Client: The target is a glutaredoxin domain-containing protein: MTNVATVYSTTTCPYCTMMKNYLTEQNIEFEEVLLTTEEEKKKLVEETGQMGVPQTKLNGKWILGFNPEAVQEALKG

The starting binder is a nanobody: QVQLVESGGALVQPGGSLRLSCAASGFTISTYDMRWYRQAPGKEREWVAAIAAIGGVTTYEDSVKGRFTISRDDARNTVYLQMNSLKPEDTAVYYCAADEVLKDGVYNFDPDELHWGQGTQVTVSS

Computed backbone of the complex, before any changes:
Amino acid sequence: MTNVATVYSTTTCPYCTMMKNYLTEQNIEFEEVLLTTEEEKKKLVEETGQMGVPQTKLNGKWILGFNPEAVQEALKG
Amino acid sequence: QVQLVESGGALVQPGGSLRLSCAASGFTISTYDMRWYRQAPGKEREWVAAIAAIGGVTTYEDSVKGRFTISRDDARNTVYLQMNSLKPEDTAVYYCAADEVLKDGVYNFDPDELHWGQGTQVTVSS
Repeated sequence: MTNVATVYSTTTCPYCTMMKNYLTEQNIEFEEVLLTTEEEKKKLVEETGQMGVPQTKLNGKWILGFNPEAVQEALKG
Repeated sequence: QVQLVESGGALVQPGGSLRLSCAASGFTISTYDMRWYRQAPGKEREWVAAIAAIGGVTTYEDSVKGRFTISRDDARNTVYLQMNSLKPEDTAVYYCAADEVLKDGVYNFDPDELHWGQGTQVTVSS
């Protein structure tokens, strides 16, 4: 099973840029979901309970913020 | 007491340059993301630039890319906005804002969670 990360981000967010760069450096494929409306942001918060970005789903796990340690842990399965 | 004080706003001709400063007191900016916003008369406040505490990564609104540079000097507890090639549409009150970074770098959605400065007026006119 190929595991592809999903990165929820905004254009204003420097840490979203950092997370995407990190995933690229680690050769982890990802898709980006760019949050452009308050409704989209609200739906993400309702799902995860977390107010902010980036939020990354990888191997069934949610990772809040720029967190390389959590990415590596999620890859270990 | 937490305080942000902007300075450096002035009247300048089109094509000119200005450097804005944002001095922080009551906290150290080293664990804060710093942002610049601006508000033109009769318009909503809009984001201009951000610089992360972790890694120093910068982001810019499209209309200022290549002309404005945000930077931080944590030792002086100060953030800067270098504005080059100024245009009349850059006329606005410029605000500095600070967002505390928790252990994991997160860009907070809620403007009420930010510390705000009082603003400095930039006017670009002949």

How does it sit, numbering each chain sequentially?

Consultant: The structures and outcomes here are all computational predictions, not experimental measurements. The binder's CDR2 covers the target's Pro14, Tyr15, Thr17 and Met18, while binder Asp33 hydrogen-bonds to that tyrosine. In CDR3, Gly105 and Tyr107 pair backbone to backbone with target Phe66 and Val53, respectively, and binder Phe109 lies between the target's Met51 loop and Lys41 helix.

Client: What does A50W+T59M+N108Y do to the binder?

Consultant: Ala50 rests on target Pro14, Thr59 hydrogen-bonds to the target's Thr12 backbone, and Asn108 only grazes target Met51 and Gly52. The variant is inferior to the start by the score, with no reliable pose. Tryptophan may crowd the proline, and methionine lacks the bonding hydroxyl, but their effects cannot be separated.

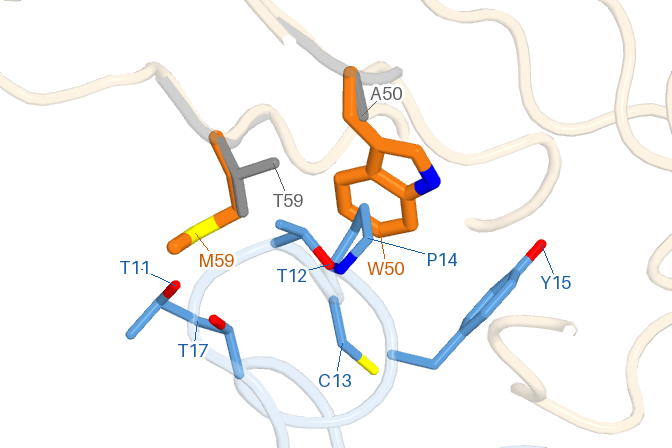
T59M and A50W are overlaid on the earlier pose near target Thr12 and Pro14, with old side chains gray, new ones orange and target residues blue. Throughout, dashed lines are the polar contacts of just the one model drawn; the text goes by what most predictions agree on, which may be fewer bonds.

Client: How about G105N+Y107K?

Consultant: Both original residues make backbone bonds, and Tyr107 also lies against target Thr12, Cys13 and Pro14. By the score, this step is inferior. Its placement is uncertain; losing the ring or glycine's flexibility could unsettle the loop.

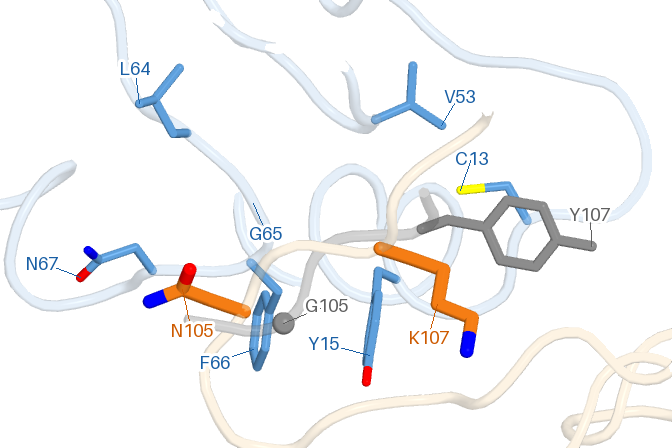
Y107K and G105N appear with target Cys13, Val53 and Phe66.

Client: And I54G+D99N+V106W?

Consultant: Binder Ile54 touches target Tyr15 and Met18, Asp99 has no lasting partner, and Val106 meets target Gly52 and Leu64. The result is inferior by the score, and no dependable pose emerges. Glycine gives up a nonpolar side chain, while tryptophan may be too large for its site.

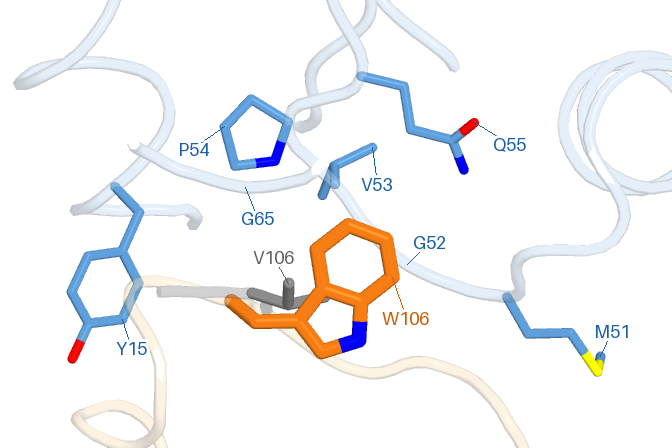
V106W is shown near target Met51, Gly52 and Val53.

Client: What happens with D104N+F109L?

Consultant: Asp104 hydrogen-bonds to target Asn67, and Phe109 contacts target Lys41, Val45 and Met51 through Val53. This pair is far superior by the score and becomes the best design so far. Asn104 still touches target Asn67 without the hydrogen bond, and Leu109 keeps all those partners except Val45. Removing a charge might make that side chain easier to bury, but the contacts alone do not explain the gain.

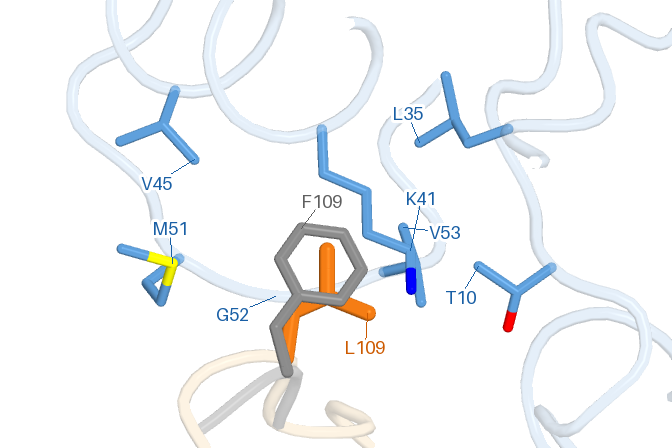
F109L is drawn among target Lys41, Val45 and Met51.

Client: From there, what about L102R+V106F+L109F?

Consultant: Leu102 makes no regular contact, Val106 sits against target Gly52 and Leu64, and Leu109 against target Lys41 and the Met51 loop. The score is about level, so nothing carries forward. Phe106 spreads over target Gln50 through Val53, while Phe109 adds target Thr10 and a backbone bond to Met51. Extra contacts need not mean stronger predicted binding.

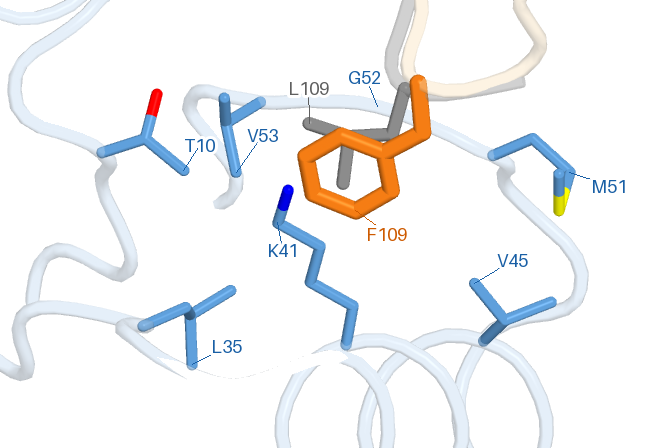
L109F appears beside target Thr10, Lys41 and Met51.

Client: What of I54W+L109K?

Consultant: Ile54 here contacts target Tyr15, also bonding to it through the binder's backbone, and Leu109 leans on target Lys41 and Met51. The score rates this far inferior to the best design so far. Without a trustworthy pose, I can only suspect crowding by tryptophan or repulsion between the lysines.

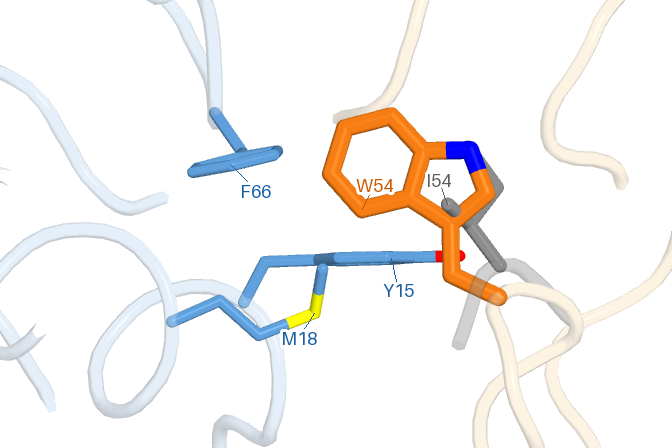
I54W is superimposed on the earlier pose beside target Tyr15, Met18 and Phe66.

Client: And K103E+L109F?

Consultant: Lys103 just brushes target Leu64, while Leu109 occupies its site by target Lys41 and Met51. This combination is inferior by the score. Glu103 finds no steady partner, and Phe109 gains target Val45 and the backbone bond to Met51, so the contacts leave the decline unexplained.

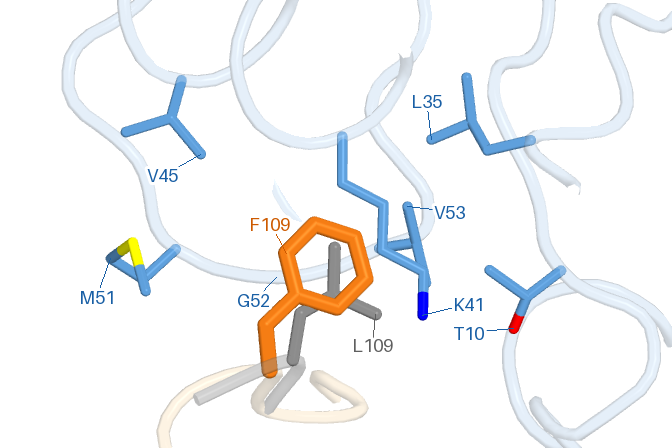
L109F is shown with target Lys41, Val45 and Met51.

Client: How does A52W+T59Y fare?

Consultant: Ala52 nestles against target Pro14 and Tyr15, and Thr59 bonds to the target's Thr12 backbone. It comes out far inferior by the score, with no convincing placement. Two large rings probably overfill a surface that small side chains fit closely.

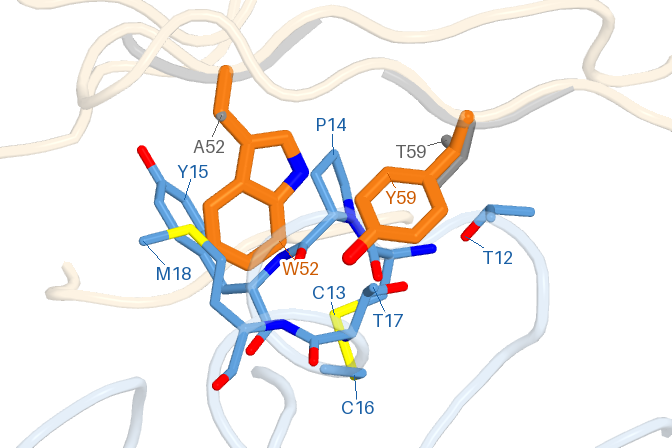
A52W and T59Y are laid onto the earlier pose around target Thr12, Pro14 and Tyr15.

Client: What about K103E+V106F?

Consultant: Lys103 skims target Leu64, and Val106 touches target Gly52 and Leu64. Superior by the score, this becomes the best design so far. Glu103 has no stable contact, but Phe106 covers target Met51, Gly52, Val53 and Gly65, and binder Leu109 now reaches target Thr10. A flat ring plausibly suits the backbone that glycines leave exposed, though V106F brought no net gain with its earlier companions.

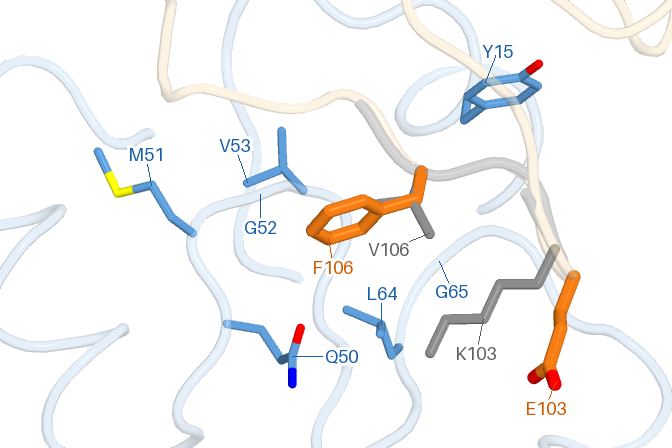
V106F and K103E appear with target Met51, Gly52, Leu64 and Gly65.

Client: What does L109F+D112E do on that background?

Consultant: Leu109 now touches target Thr10, Lys41 and the Met51 loop, with a backbone bond to Met51; binder Asp112 has no persistent contact. By the score, the variant is far inferior. Phe109 keeps those interactions and adds target Val45, while Glu112 remains unengaged. Nothing in these contacts accounts for so large a drop.

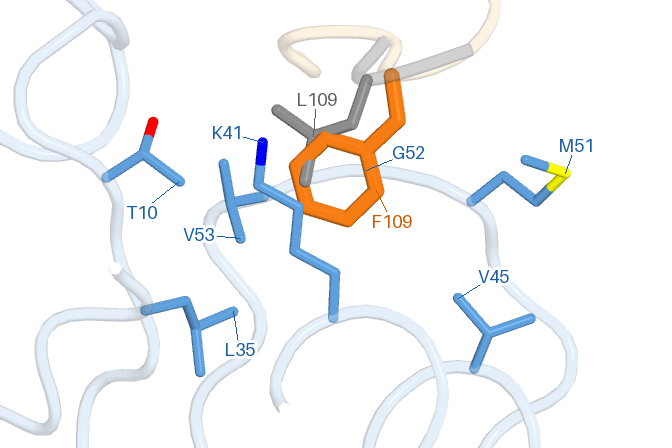
L109F is pictured near target Thr10, Val45 and Met51.

Client: And Y107F+L109F?

Consultant: Tyr107 hydrogen-bonds to target Thr12 and lies on Cys13, Pro14 and Val53, while Leu109 sits as before. This step proves inferior by the score. Phe107 keeps its backbone bond but loses the bond to target Thr12 and the packing against Val53; Phe109 trades target Thr10 for Val45. The missing hydroxyl may matter, although it is not tested alone.

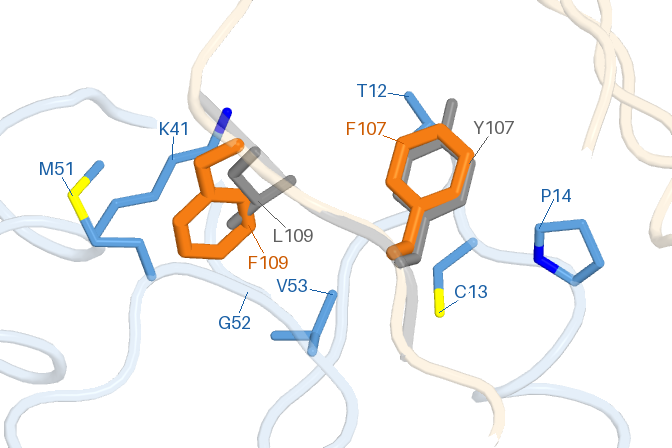
L109F and Y107F are drawn with target Thr12, Pro14, Lys41 and Val53.

Client: What comes of I54R+Y107T?

Consultant: Ile54 rests against target Tyr15 and Met18, and Tyr107 spans target Thr12 through Pro14 and Val53. The outcome is far inferior by the score. Arg54 holds no steady contact, and Thr107 retains only target Cys13 and the backbone bond to Val53. Binder Asn104 gains a backbone bond to target Phe66, but binder Val57 and Thr59 let go of target Pro14 and Thr12, respectively. This suggests that the ring, the isoleucine or both help seat CDR2.

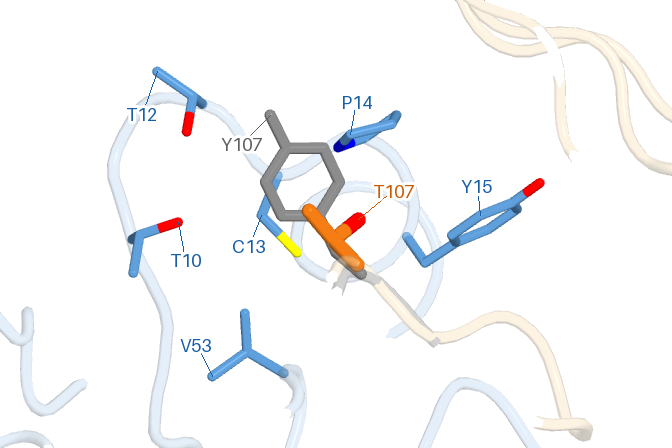
Y107T appears beside target Thr12, Cys13, Pro14 and Val53.

Client: How about A50E+Y107F?

Consultant: Ala50 contacts target Pro14, and Tyr107 hydrogen-bonds to target Thr12. The score places this variant as far inferior, and its pose is unresolved. Burying a carboxylate against proline would probably be costly, on top of losing the hydroxyl.

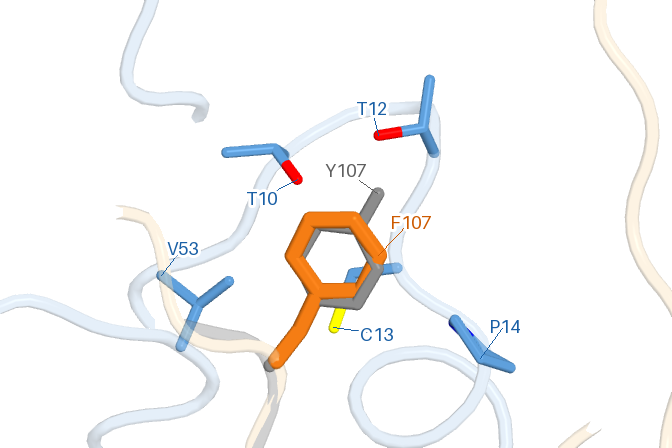
Y107F is shown among target Thr12, Cys13 and Pro14.

Client: And G105I+D110S?

Consultant: Gly105 pairs with the backbone of target Phe66, whereas Asp110 hardly reaches target Met51. This is far inferior by the score, with no credible pose. Branched isoleucine may disrupt a backbone shape that glycine allows, consistent with the earlier asparagine variant, though neither change came alone.

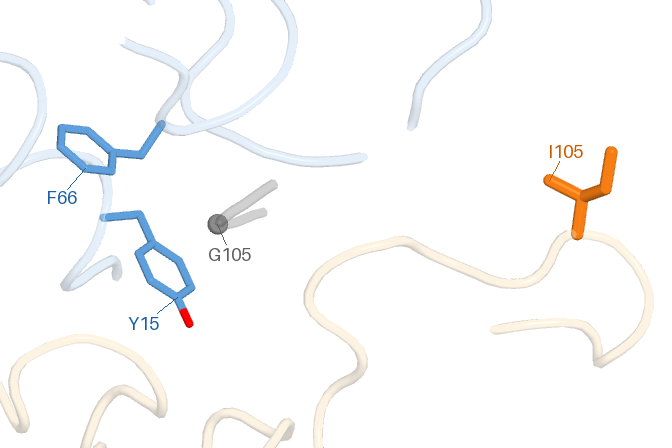
G105I is overlaid on the earlier pose next to target Tyr15 and Phe66.

Client: What happens with E100R+L109F+P111E?

Consultant: Neither Glu100 nor Pro111 steadily touches the target; Leu109 meets target Thr10, Lys41 and the Met51 loop. The trio is superior by the score and carries forward. Phe109 adds target Val45, while Arg100 and Glu111 make no lasting contact. Since earlier steps containing L109F were level or inferior, the new charged residues may help indirectly, perhaps by shaping CDR3.

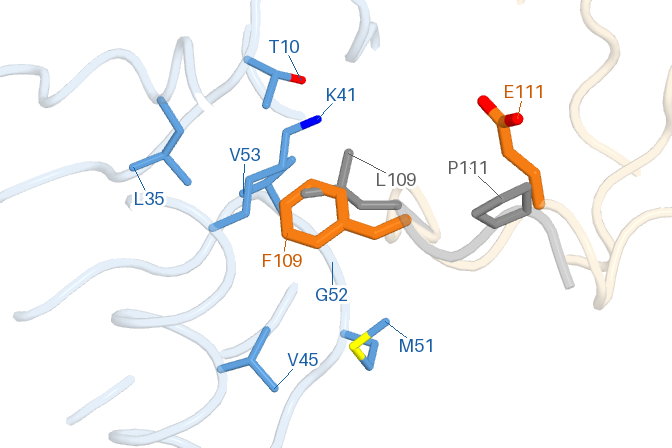
L109F and P111E appear with target Thr10, Lys41, Val45 and Met51.

Client: What about A50L+T59Q?

Consultant: Both Ala50 and Thr59 touch target Pro14, and the threonine bonds to the target's Thr12 backbone. Against the best design so far, this is far inferior by the score. Leu50 touches target Thr12 and Pro14, while Gln59 bonds to target Thr17 instead. Binder Arg35 gains bonds to target Thr12, and binder Val101 meets target Tyr15. However, binder Val57 loses target Pro14 and Thr17, and binder Asn104 loses target Asn67. The longer side chains seem to shift the whole fit.

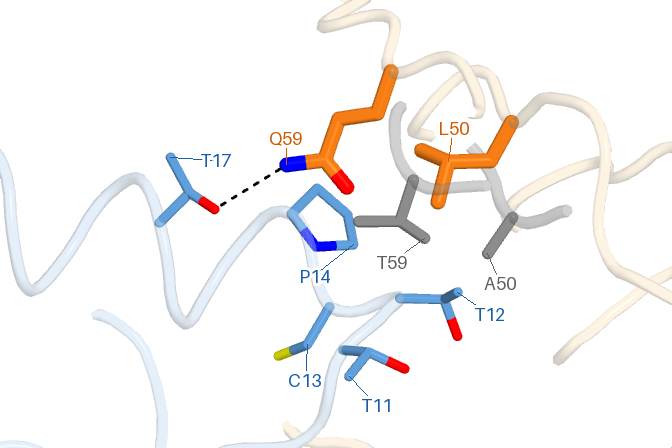
T59Q and A50L are drawn near target Thr12, Pro14 and Thr17.

Client: Which design comes out best overall?

Consultant: It carries E100R+K103E+D104N+V106F+P111E, with Phe109 restored. It is far superior to the start by the score, and its interface is predicted with moderate confidence: QVQLVESGGALVQPGGSLRLSCAASGFTISTYDMRWYRQAPGKEREWVAAIAAIGGVTTYEDSVKGRFTISRDDARNTVYLQMNSLKPEDTAVYYCAADRVLENGFYNFDEDELHWGQGTQVTVSS

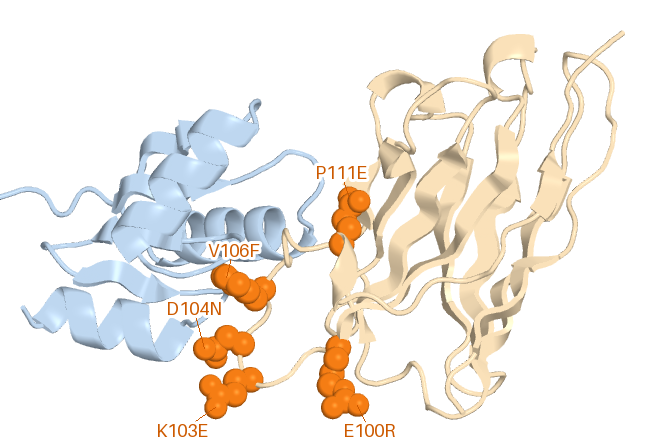
The whole final complex has the target in pale blue and the binder in pale orange, with side chains that differ from the start as orange spheres.

Client: So what does this target want from a binder?

Consultant: The predictions favor a CDR3 whose Gly105, Tyr107 and residue 109 pair with the backbones of target Phe66, Val53 and Met51, respectively. On the binder, they favor tyrosine at 107, phenylalanine at 106 over the target's glycines, and neutral asparagine at 104, though no step isolates one change. Position 109 suits a nonpolar residue, leucine or phenylalanine depending on the rest of the loop.

Around target Thr12, Pro14 and Tyr15, they favor keeping the binder's compact Ala50, Ala52, Val57 and Thr59, alongside its unvaried Asp33 and Trp47. They argue against enlarging binder positions 50, 52 or 59, placing charge at 50 or 109, and replacing Ile54, Gly105 or Tyr107.